The target was a zinc/iron-chelating domain-containing protein: MRSCGSCTLCCKVLRVEALDKPAGAWCPSCRKGIGCEIYETRPGECRTFGCLWLADEQFPAEMKPERSKIVIALESGGGRVGVYVDPDTPTAWKRPETYAMLKRMAAVQAGRRGQVIVFIRDRAIAVLPDRDEDLGAANVAGKAIHYRQNMMTGRIEVEVTDSAAAPAA

The starting antibody Fv, numbered sequentially along each chain, was: VH: EVQLVESGPGLVQPSQSLSITCTVSGFSLTDYAVHWVRQSPGKGLEWLGVIDDNDSTFYNAAFISRLSITKDNSKSQVFFKMNSLQPNDTAVYYCDREINDDDDQEYWGQGTLVTVSA VL: DVLMTQSPLSLPVSLGDQASISCRSSQTLLFFFLYNFLEWYLQKPGQSPKLLIYKASNREYGVPDRFSGSGSGTDFTLKISRVEAEDLGVYYCFQDYGLPYTFGGGTKLEIK

All structures and binding outcomes here were predicted from models of the interface, not measured.

When VL Phe37→Tyr and VL Gly98→Glu were introduced in the first round, predicted binding held steady. Tyr37 kept the contact with target Arg112 and added a hydrogen bond to the backbone of target Gly77, while Glu98 settled against target Gly111. Losses elsewhere, including the contact between VH Ile64 and target Met151, may have offset these gains. The starting design remained the incumbent.

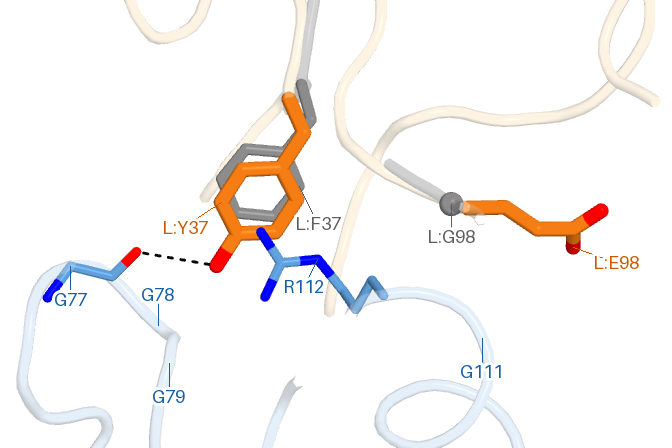
VL Phe37→Tyr and VL Gly98→Glu near target Gly77, Gly111 and Arg112, with old side chains in gray, new ones in orange and target residues in blue. Dashes in these pictures mark polar contacts in a single prediction; the text counts only contacts that most of the models share.

In round two, VH Phe58→Asp gave a poorer predicted binder and was discarded. The ring had rested against target Arg113 and Gln149. Aspartate formed a salt bridge with the arginine but lost the glutamine, and the existing bridge from VH Glu98 to that arginine disappeared. A new charge pair apparently could not replace the aromatic packing.

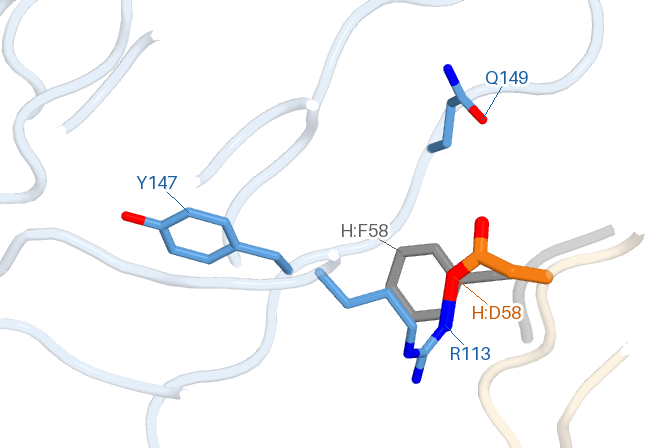
VH Phe58→Asp beside target Arg113, Tyr147 and Gln149.

With VH Asn54→Tyr and VL Leu34→Val applied in round three, predicted binding went up. Tyr54 lay against target His146 without the hydrogen bond that asparagine had made, and Val34 kept target Leu74 while giving up Ala55. These contacts did not explain the gain, and neither substitution was tested alone. Both passed into the new incumbent.

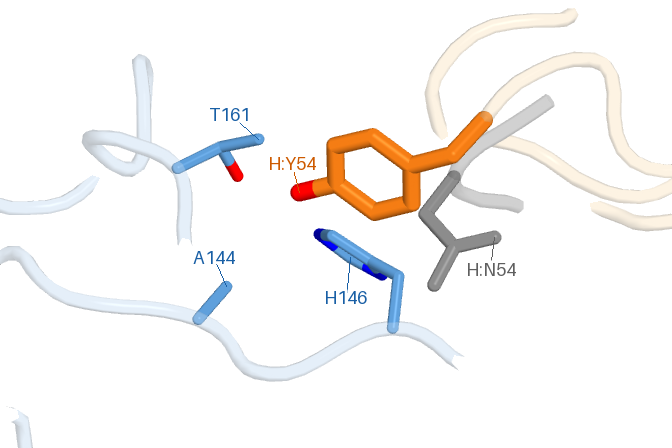
VH Asn54→Tyr with target Ala144, His146 and Thr161.

When round four introduced VH Thr57→Ser and VH Phe58→Leu, modelled binding declined. Position 57 only grazed the target with either side chain. Leu58 still reached target Arg113 and Gln149, but VL Leu99 lost its contact with target Arg113, and VH Ile64 with target Met151. The ring may have supported the surrounding interface better, although the paired change left the cause uncertain. The incumbent stood.

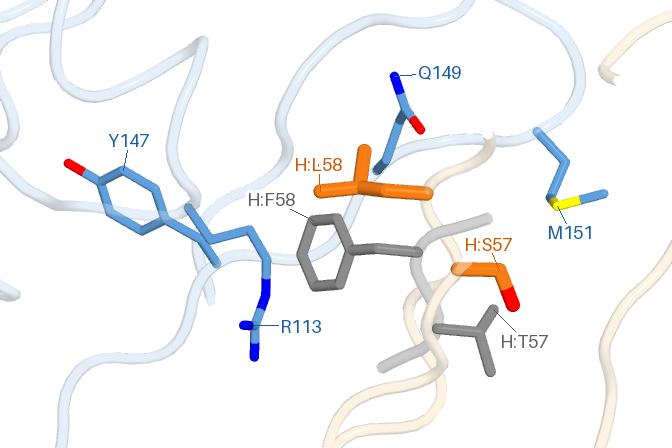
VH Thr57→Ser and VH Phe58→Leu near target Arg113, Gln149 and Met151.

VH Ala33→Ser, in round five, was predicted to be on par with the incumbent and was not kept. Both side chains made only glancing contact with target Arg113. A hydrogen bond appeared between VH Asp101 and the backbone of target Gly77, without evident benefit.

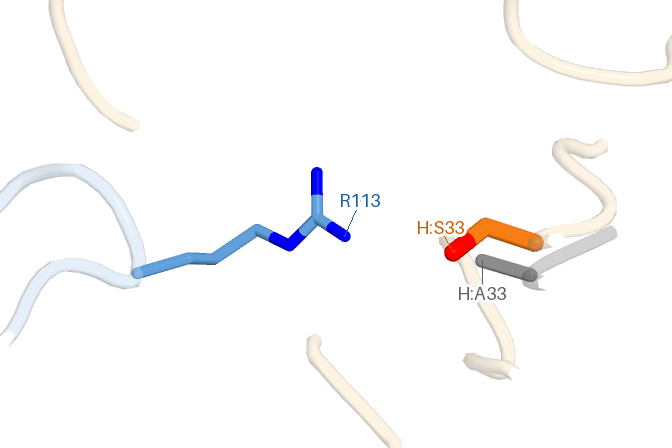
VH Ala33→Ser beside target Arg113.

Once VL Phe31→Thr and VL Tyr35→Gln were applied in round six, computed binding went down. Phe31 had spanned target Leu74, Gly78, Val108, Gln109 and Arg112, of which threonine reached only Val108. Gln35 kept target Leu74 but lost the tyrosine's contacts with Gly77 and Gly78. Flat rings can lie closely against the exposed backbone of glycines, and the smaller polar replacements probably covered this surface less well. Neither was retained.

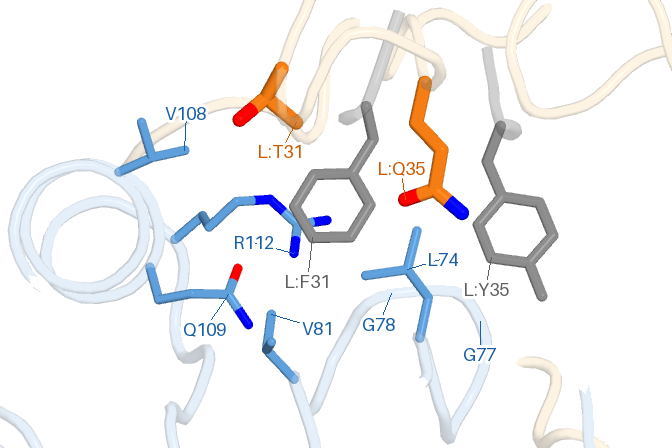
VL Phe31→Thr and VL Tyr35→Gln among target Leu74, Gly77, Gly78 and Val108.

When VL Phe33→Gly was introduced in round seven, predicted binding improved, and the variant became the incumbent. Phenylalanine had pressed against target Asp56 and Gln58, whereas glycine scarcely reached the target. The hydrophobic ring may have been a poor partner for those polar residues, or glycine may have let the loop relax. A contact was evidently not always an asset.

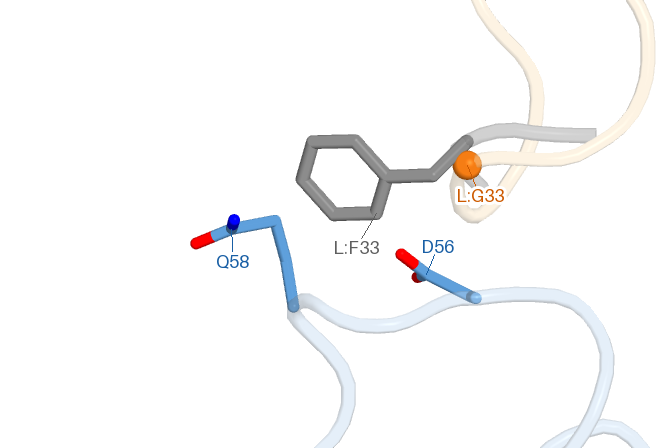
VL Phe33→Gly near target Asp56 and Gln58.

Round eight's VH Asp52→Asn and VL Phe31→Ile yielded a weaker predicted binder, leaving the incumbent in place. VH position 52 stayed at the fringe of target Arg113. Ile31 held target Val108 and Arg112 but lost Leu74, Gly78 and Gln109. This suggested that hydrophobicity without the ring's reach was insufficient, though the removal of the VH charge could also have contributed.

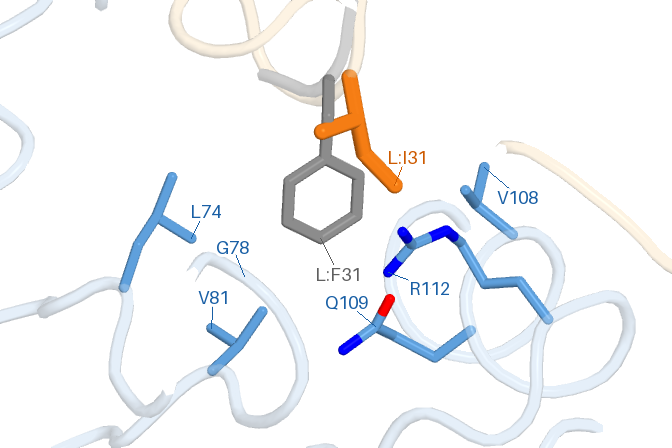
VL Phe31→Ile among target Leu74, Gly78, Val108, Gln109 and Arg112.

With VH Ala33→Asp and VL Phe31→Lys applied in round nine, predicted binding fell sharply, and both were rejected. Asp33 gained a salt bridge to target Arg113. Lys31, however, shed the same contacts as isoleucine had and placed a positive charge near target Arg112. Repulsion added to lost packing was a plausible reason for the larger drop.

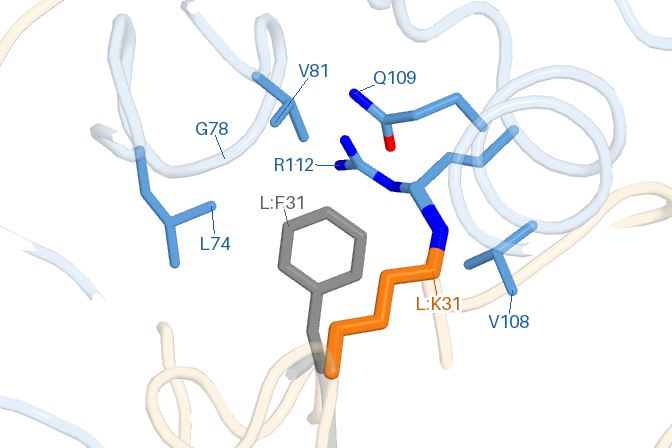
VL Phe31→Lys with target Leu74, Val108 and Arg112.

When round ten introduced VH Ser56→Gly, modelled binding stayed about level. Serine had hydrogen-bonded to the backbone of target Tyr147 and touched Arg148, while glycine made no lasting contact. Those interactions seemed to contribute little net benefit, perhaps because water could satisfy the same polar groups. The incumbent kept its serine.

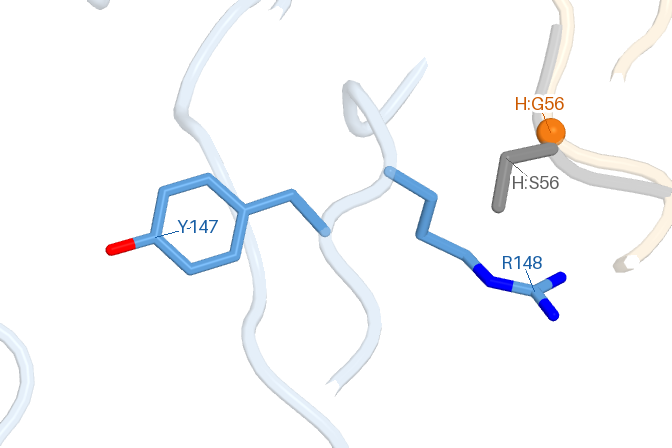
VH Ser56→Gly beside target Tyr147 and Arg148.

In round eleven, VH Phe58→Trp and VL Gly98→Val made a better predicted binder, which became the incumbent. Phe58 had by then been resting only on target Arg113, and the larger indole extended this contact to Tyr147 and Arg148. Val98 fitted against target Gly111, which glycine had merely brushed. Broad rings stack well with arginine, but either substitution, or both, could have supplied the gain.

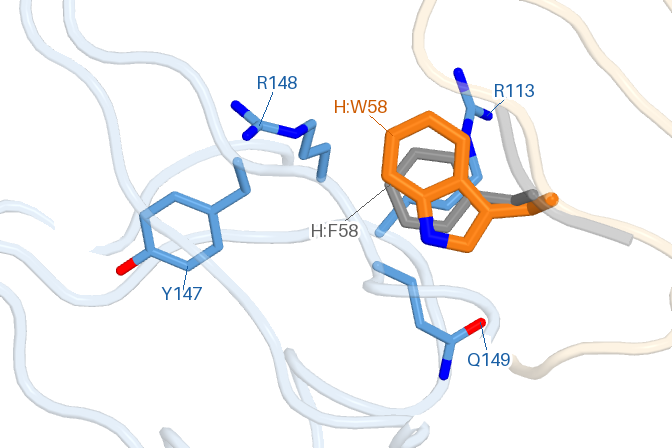
VH Phe58→Trp among target Arg113, Tyr147, Arg148 and Gln149.

After VH Val50→Lys and VH Tyr54→Phe were applied in round twelve, computed binding went down, and the antibody sat differently on the target. Val50 had touched target Arg113, whereas lysine hydrogen-bonded to target Ser76. Tyr54, which in this incumbent contacted target His146 and Thr161 and hydrogen-bonded to Glu159, gave way to a phenylalanine lying against target Glu75 and Arg80. A positive charge near target Arg113, or the missing hydroxyl, may have disfavored the earlier orientation. The pair was dropped.

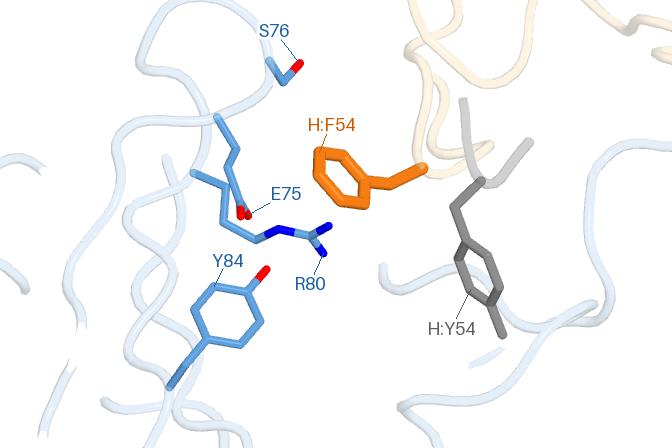
VH Tyr54→Phe near target Glu75 and Arg80, with the old binder superimposed on the new pose.

When VH Trp58→Leu and VL Gly33→Phe were introduced in round thirteen, predicted binding declined steeply. Leu58 kept target Arg113 but exchanged Tyr147 and Arg148 for Gln149, and Phe33 returned to target Asp56 and Gln58. The loss agreed with rounds four and seven, suggesting that a useful ring had been removed and an unfavorable one restored. The incumbent was unchanged.

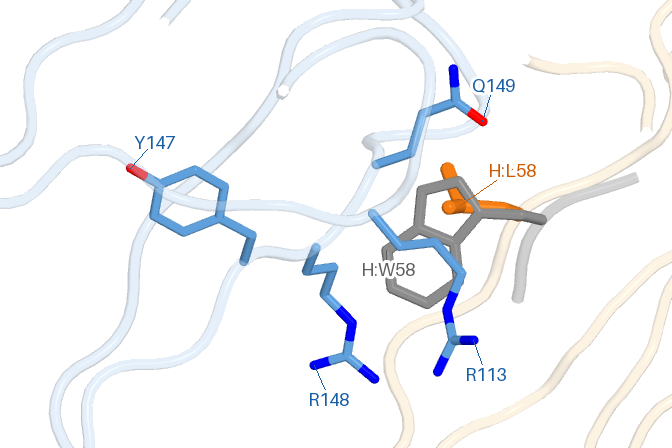
VH Trp58→Leu with target Arg113, Tyr147, Arg148 and Gln149.

VH Asp52→His and VL Asp96→Asn, in round fourteen, gave a poorer predicted binder and were not adopted. VH position 52 remained marginal to the interface, and Asn96 preserved the backbone hydrogen bond to target Arg112. Elsewhere, VH Tyr54 lost target Glu159 and VH Ile64 lost target Met151. These indirect losses, or reduced negative charge near the target's arginines, might have accounted for the decline.

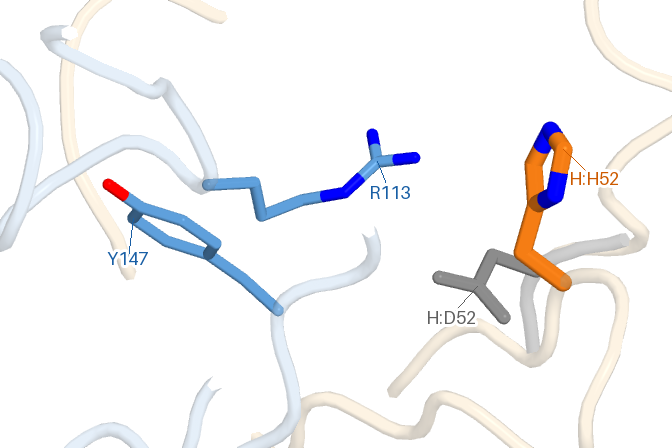
VH Asp52→His beside target Arg113 and Tyr147.

The best design was therefore that of round eleven, carrying VH Asn54→Tyr, VH Phe58→Trp, VL Phe33→Gly, VL Leu34→Val and VL Gly98→Val. Its interface was modelled with confidence, and it was predicted to bind far better than the starting design.

Its sequence was: VH: EVQLVESGPGLVQPSQSLSITCTVSGFSLTDYAVHWVRQSPGKGLEWLGVIDDYDSTWYNAAFISRLSITKDNSKSQVFFKMNSLQPNDTAVYYCDREINDDDDQEYWGQGTLVTVSA VL: DVLMTQSPLSLPVSLGDQASISCRSSQTLLFFGVYNFLEWYLQKPGQSPKLLIYKASNREYGVPDRFSGSGSGTDFTLKISRVEAEDLGVYYCFQDYVLPYTFGGGTKLEIK

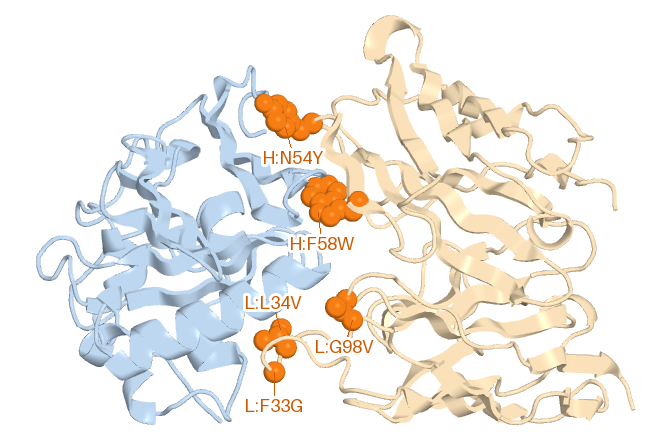
The final complex, with the target in pale blue, the binder in pale orange and side chains that differ from the start as orange spheres.

Overall, the predictions favored aromatic side chains at the main packing sites: VL Phe31 across target Leu74, Val108 and Arg112, VL Tyr35 over target Gly77 and Gly78, VH Trp58 against target Arg113, Tyr147 and Arg148, and VH Tyr54 by target His146 and Glu159. In the favored model, VH Glu98 formed a salt bridge with target Arg113, and the backbone of VL residues 96, 97 and 99 hydrogen-bonded to target Gly111 or Arg112. Glycine was preferred to phenylalanine at VL 33, and valines were accommodated at VL 34 and 98. Although much of the evidence came from paired substitutions, the predictions argued against nonaromatic replacements at VL 31 or VH 58, against lysines near target Arg112 and Arg113, and against trading broad packing for an extra salt bridge.